# Mutations of a helical minibinder against a DUF559 domain-containing protein

The starting design was a 79-residue helical minibinder, modelled against a DUF559 domain-containing protein from a marine sediment metagenome.

Target: MRQSRQQRTPTTEPMENELSQFHGLVNEALDMAGIAHEDEYPISVGGKDYQLDCWLPEYYACVEADGKGHTGKLRKDKVRDALLDSAGIPTLRITQKMVDSNSAEELAVHLRLWVLSIFGTIDERRKRRENRDAMWD

Starting design: QKEKEYKEFIKTVKLLKKVADPKRLEKLMKKPSLLKPLLYYAKKFVKDPEFKKKYPKDYKEVKKFLKFLLKIKKKLKKQ

A model of the two together, with the target as the first chain:
């Protein structure tokens, strides 16, 4: 039996429960879209550590479940997304507005079309990360 | 790279056919940002003789899908 290193449920954060349900909806849409994903994925890029909500190994890309509990973090999110993108890892943020405005099927279509749009650049993006990581030596 | 593009687009077409009936797909495709990439790839692969040769069943499905997308595009221009 494989042991998980993920931290168990925080005991004091009501927004954490909401994020888990929201993240679950994003995962459902990813599953419906047929997109393999790894949750709470740790990654080190250019000497900095990140935890990605959904890592998409087939597309070398990230999907973030950006629900209600992310108040006051918008600038850090923009900086993080830009840094990851410059290192070859694009991010699609699924917002509460998108979830409220779309069925699970519509979200799955959006996700599938997004990965199609970035599919052709996977090898270029892997090389970009390799170059970024080499600069820290 | 070409082979991965073929398989990726085949997955996309299969999902869209699986997800919704024609009216629901039409509603989703009324947004130009979703329709344009689909039209680009559908047209690209219908014109690709290597795709037709390697994946003849999928080629037939993409041709049908392209006809569907073109009908939606025409409806959007009529407003």

Binder helix 1 lay along the target helix bearing E105, V109, R112 and L116, reaching target F119 beyond it. Binder E8 formed a salt bridge with target R112 and a hydrogen bond with target Y59. Binder helices 2 and 3 added L28, L34, L38 and Y41 to the interface. All structures and binding effects were computed, not measured, and may be mistaken. Each trial mutated the parent sequence, meaning the best design up to that point.

1. Mutation of K to R at position 4 was computed to be neutral for binding, and the parent sequence was kept. Both long, basic side chains lay against target F119 from helix 1, and arginine added no contact.

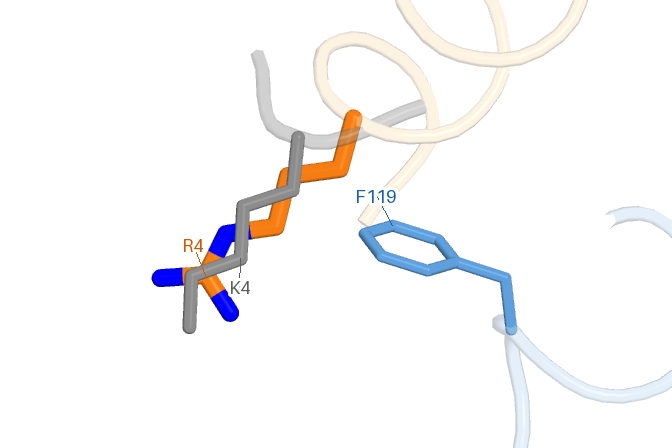
K to R at position 4 beside target F119, with the old side chain in gray, the new in orange and target residues in blue. Throughout, dashed lines are the polar contacts of just the one model drawn; the description keeps to bonds found in a majority of the models.

2. Following F to Y at position 9, K to V at 11, V to E at 19 and L to M at 34, predicted binding was essentially unaltered, and none was retained. The pose shifted. Binder Y9 and V11 kept their contacts with target L116 and R112, respectively. Binder M34 reached beyond target L113 to V109 and H110, but binder E19 sat near the like charge of target E105, possibly offsetting any gain.

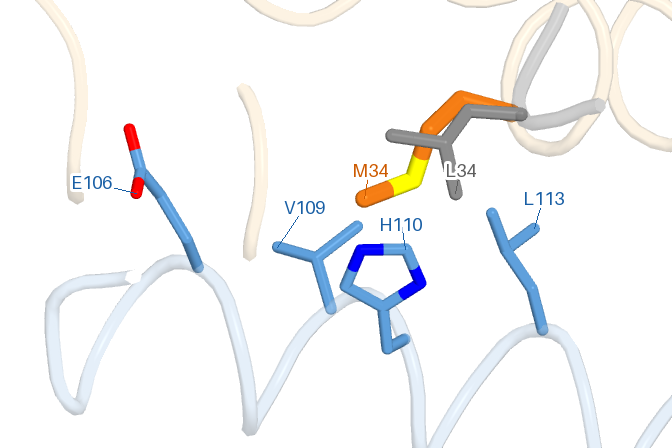
L to M at position 34 with target E106, V109, H110 and L113, the old binder laid onto the new pose.

3. Q to M at position 1, K to A at 11, L to F at 15 and L to I at 16 together placed the design level with the parent sequence in predicted binding, and were set aside. Binder F15 added target M32 and V109 to leucine's partners, and I16 still met target V109. However, binder A11 only grazed target R112, M1 had no lasting contact, and binder E5 and T12 lost their packing.

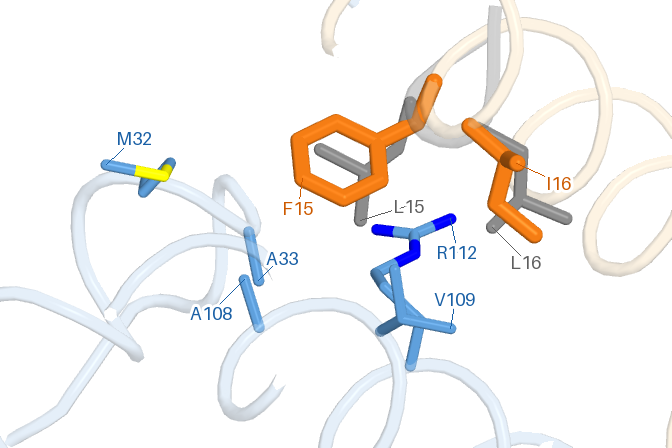
L to F at position 15 and L to I at 16, with target M32, A33, A108, V109 and R112.

4. Mutation of T to E at position 12 had little computed effect on binding and was not adopted. Threonine had rested on target R112; glutamate also met L113 and hydrogen-bonded to its backbone. In a shifted pose, binder E5 and K31 gained salt bridges to target R128 and E106, respectively, while binder L28 left target V109.

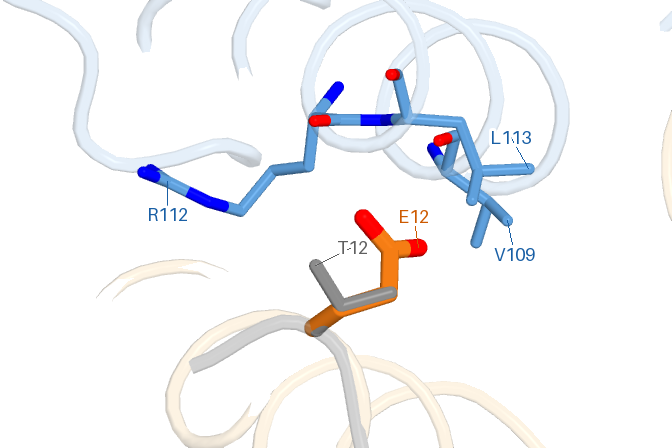
T to E at position 12 with target V109, R112 and L113, the old binder laid onto the new pose.

5. Following T to Y at position 12, predicted binding fell sharply, and the mutation was rejected. No reliable pose emerged. A rigid aromatic ring may not have fitted beside target R112, where the more flexible glutamate had been accommodated.

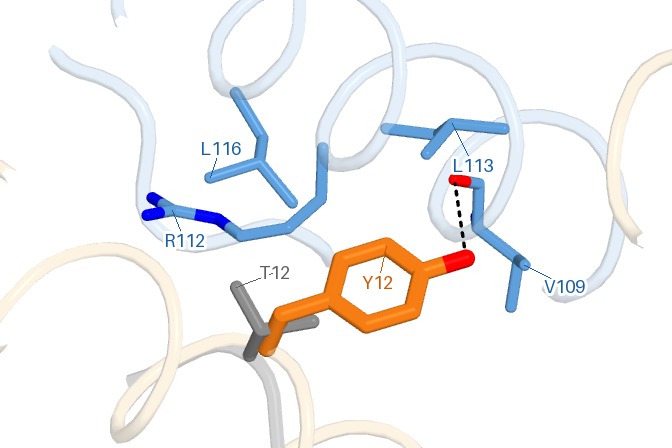
T to Y at position 12 with target V109, R112, L113 and L116.

6. E to M at position 5 left predicted binding on a par with the parent sequence, which stood. Methionine lay against target F119 as glutamate had, suggesting that this contact did not need a charge.

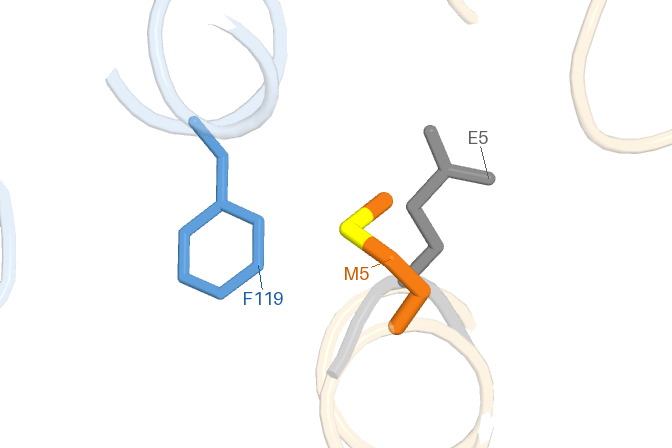
E to M at position 5 with target F119.

7. Mutation of T to D at position 12 was computed to be strongly unfavorable and was discarded. The binder could not be placed with confidence. Since glutamate had been tolerated, charge alone was an unlikely cause; the shorter aspartate perhaps held its carboxylate too close to the packed interface.

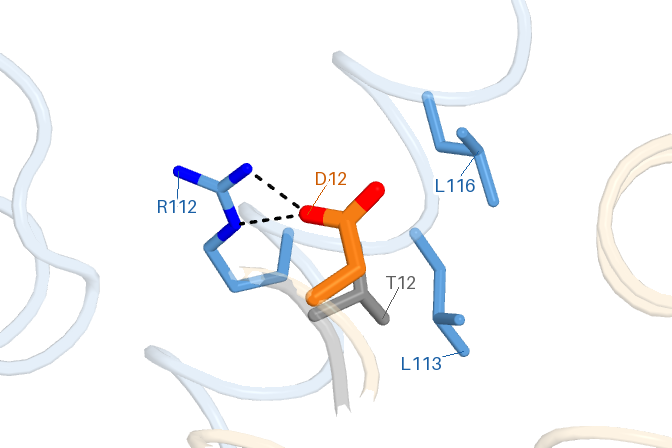
T to D at position 12 with target R112, L113 and L116.

8. Following E to I at position 5, predicted binding hardly changed, and the parent sequence remained. Glutamate's packing on target F119 gave way to glancing contacts with L116, F119 and G120. Elsewhere, gains such as binder V19 against target M32 accompanied the loss of binder L28 from target V109.

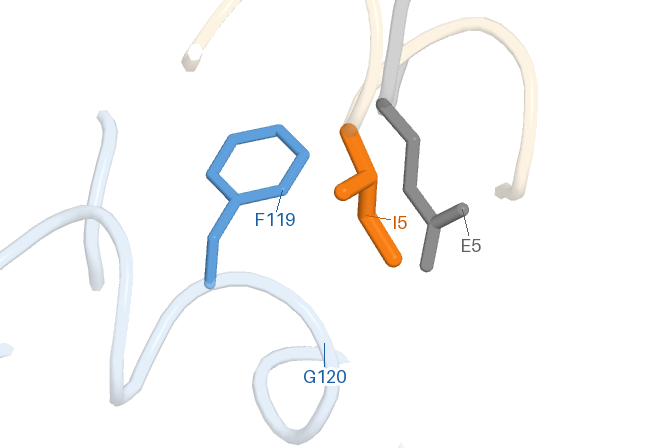
E to I at position 5 with target F119 and G120.

9. L to E at position 34 put predicted binding above that of the parent sequence, and the mutation was carried forward. Leucine in helix 3 had rested on target L113, whereas glutamate only brushed H110 and L113. A polar group may have suited the histidine's surroundings, but these slight contacts did not explain the gain.

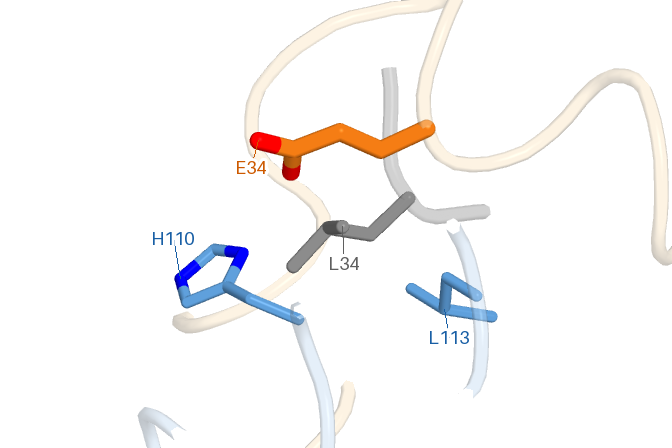
L to E at position 34 with target H110 and L113.

10. The combination of E to D at position 8, L to A at 15, R to N at 24 and Y to R at 41 was computed to be very damaging and was rejected. No dependable pose remained. The original binder residues had engaged target Y59, R112 and F119 (E8), A33 and R112 (L15), S103 and E106 (R24), and L116 (Y41). Lost reach and hydrophobic surface plausibly contributed, but no mutation could be singled out.

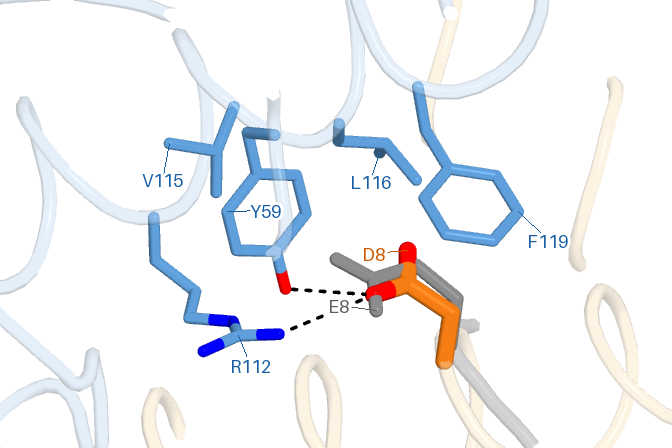
E to D at position 8 with target Y59, R112, V115, L116 and F119.

11. Following L to I at position 28, predicted binding was much the same, and leucine stayed. This helix 2 residue kept target V109 and exchanged E106 for H110, apparently an even trade.

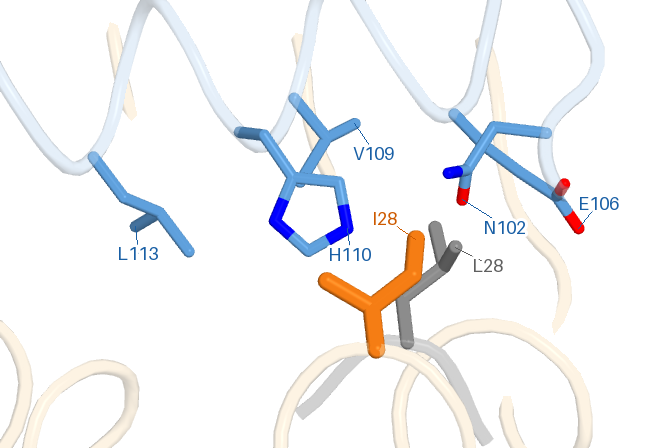
L to I at position 28 with target N102, E106, V109, H110 and L113.

12. A to F at position 20 raised predicted binding above that of the parent sequence and was adopted. The loop alanine had made no persistent contact, whereas phenylalanine packed against target E106 and V109, probably covering exposed nonpolar surface. Binder T12 gained target L116, and binder L15 gained target A108 and V109. Binder L28 lost its packing, and binder R24 its hydrogen bond to target S103.

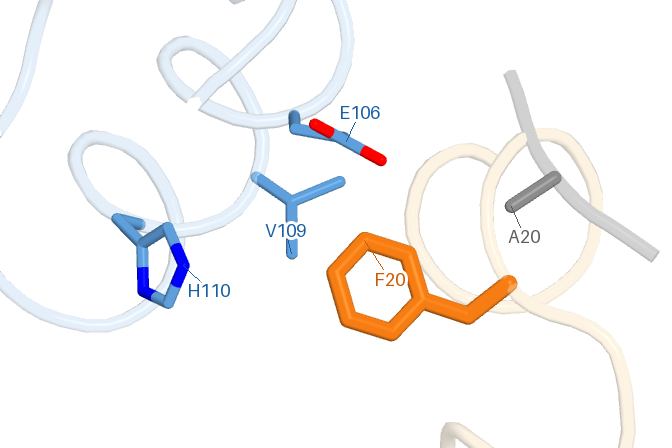
A to F at position 20 with target E106, V109 and H110.

13. Mutation of Y to F at position 41 was computed to weaken binding and was dropped. Both rings packed on target L116 from helix 3. The hydroxyl evidently mattered, although the contacts did not reveal why.

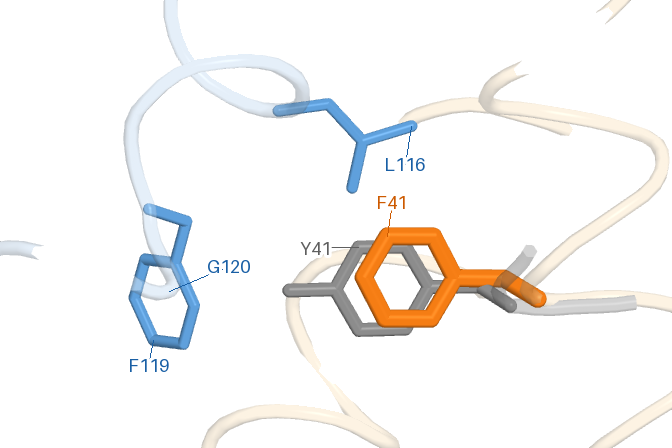
Y to F at position 41 with target L116, F119 and G120.

14. Following K to R at position 4, L to T at 16, L to E at 28 and L to F at 35, predicted binding was enhanced, and all four entered the parent sequence. Binder R4 added a hydrogen bond to the backbone of target E58, and F35 reached target L113, which leucine had not steadily touched. Binder T16 kept target V109 but released L113, now met by binder T12. Position 28 remained marginal, while binder R24 gained a hydrogen bond to target N102. Credit could not be apportioned, and R4 alone had been neutral in trial 1.

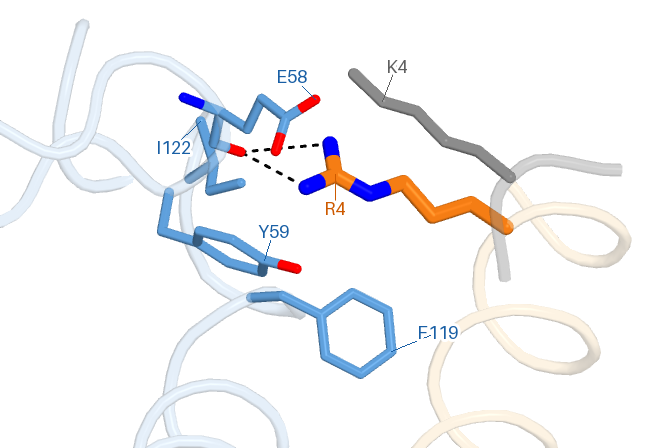
K to R at position 4 with target E58, Y59, F119 and I122.

15. R to V at position 4, E to D at 5, T to M at 12 and F to L at 20 put predicted binding far below that of the parent sequence, and were discarded. The pose became uncertain. Valine could not supply the side-chain hydrogen bond to target E58, leucine offered less surface to target E106 and V109, and methionine altered the sensitive position 12. Their separate effects were unresolved.

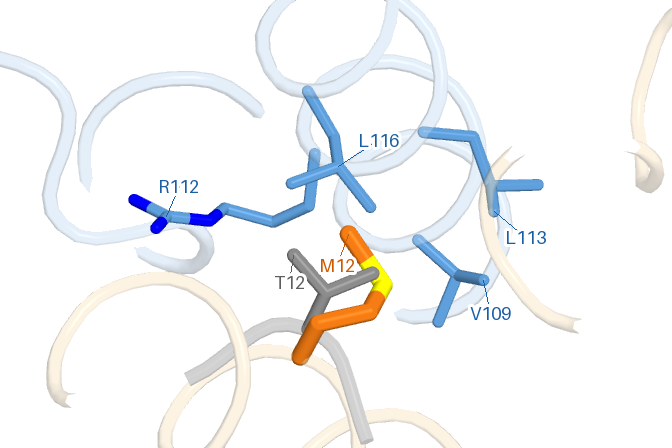
T to M at position 12 with target V109, R112, L113 and L116.

16. Mutation of T to I at position 12 was computed to be severely detrimental and was rejected. Isoleucine met the same target residues, R112, L113 and L116, but binder L15, E34 and L38 lost target A33, H110 and L116, respectively. Although binder F9 gained target L116, the larger branched side chain may have disturbed the seating of helices 1 and 3.

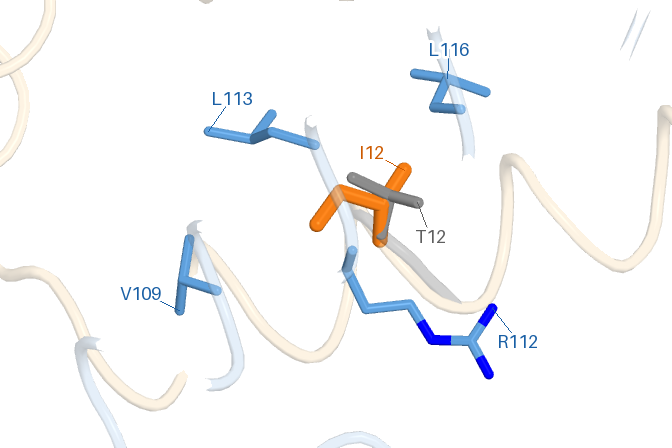
T to I at position 12 with target V109, R112, L113 and L116.

17. Following L to V at position 15, F to L at 20, R to K at 24 and F to L at 35, predicted binding was greatly reduced, and the parent sequence was kept. Binder V15 preserved leucine's partners, but neither L20 nor L35 held steady contact. Binder K24 kept the salt bridge to target E106 without the hydrogen bond to target N102. The smaller side chains seemed collectively unable to span the interface.

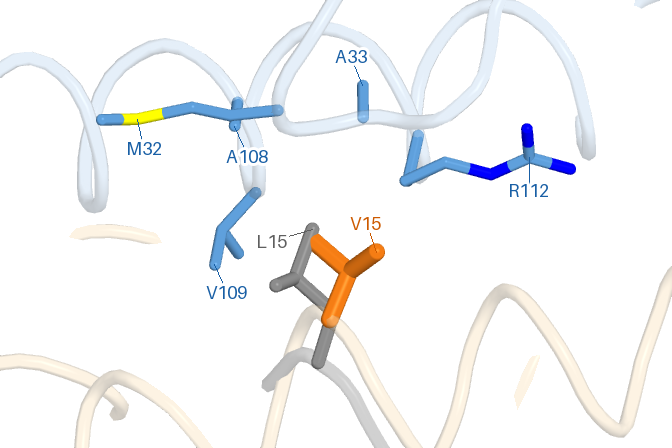
L to V at position 15 with target M32, A33, A108, V109 and R112.

18. E to S at position 5 left the design level with the parent sequence in predicted binding and was not retained. Even serine kept the contact with target F119, again suggesting a permissive position.

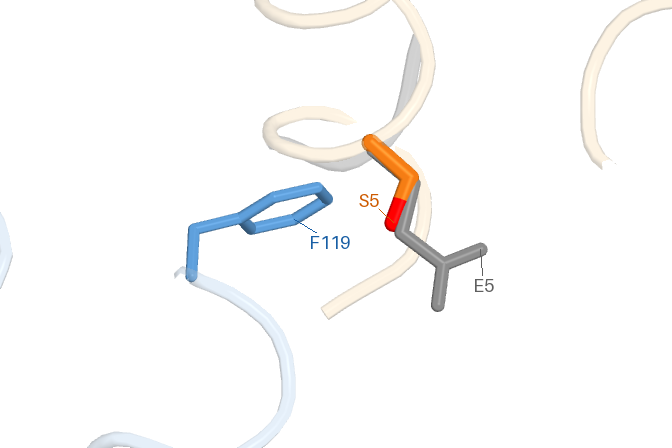
E to S at position 5 with target F119.

19. Mutation of L to D at position 38 was computed to be highly unfavorable and was rejected. Leucine in helix 3 had packed on target L113 and L116, which aspartate scarcely reached. Binder R24 and E34 also lost contacts. A short, charged side chain was probably ill suited to this hydrophobic patch.

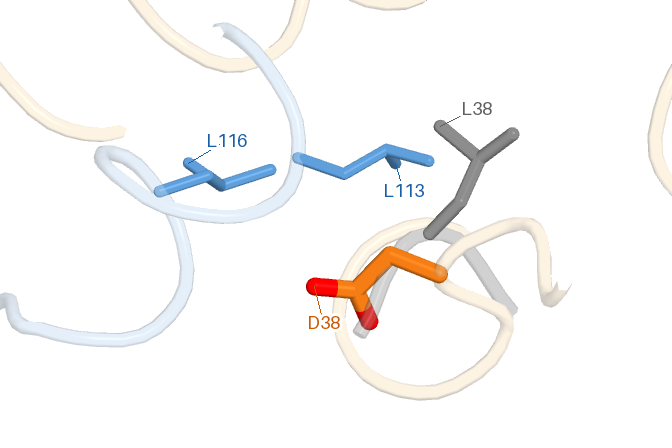
L to D at position 38 with target L113 and L116, the old binder laid onto the new pose.

The best design came from trial 14 and carried R4, T16, F20, E28, E34 and F35. Its interface was modelled with confidence, and its predicted binding far exceeded that of the starting design.

Final design: QKEREYKEFIKTVKLTKKVFDPKRLEKEMKKPSEFKPLLYYAKKFVKDPEFKKKYPKDYKEVKKFLKFLLKIKKKLKKQ

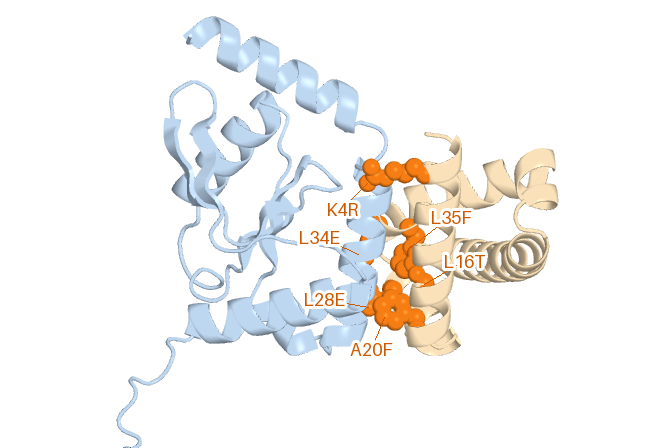
The whole final complex, with the target in pale blue, the binder in pale orange and side chains that differ from the start as orange spheres.

The predictions favored covering the target's hydrophobic strip of V109, L113 and L116 with binder L15, F20, F35, L38 and Y41, with threonine at position 12. Individual trials supported phenylalanine at 20, leucine at 38, tyrosine at 41 and glutamate at 34, which ultimately hydrogen-bonded to target H110. Long polar side chains lined the margins, although their benefit was not isolated: binder E8 met target Y59 and R112, binder R24 met target N102 and E106, and binder R4 met the backbone of target E58. Position 5 accepted varied side chains. The predictions argued against tyrosine, aspartate or isoleucine at 12, aspartate at 38, removing the hydroxyl at 41, and shortening several interface side chains at once.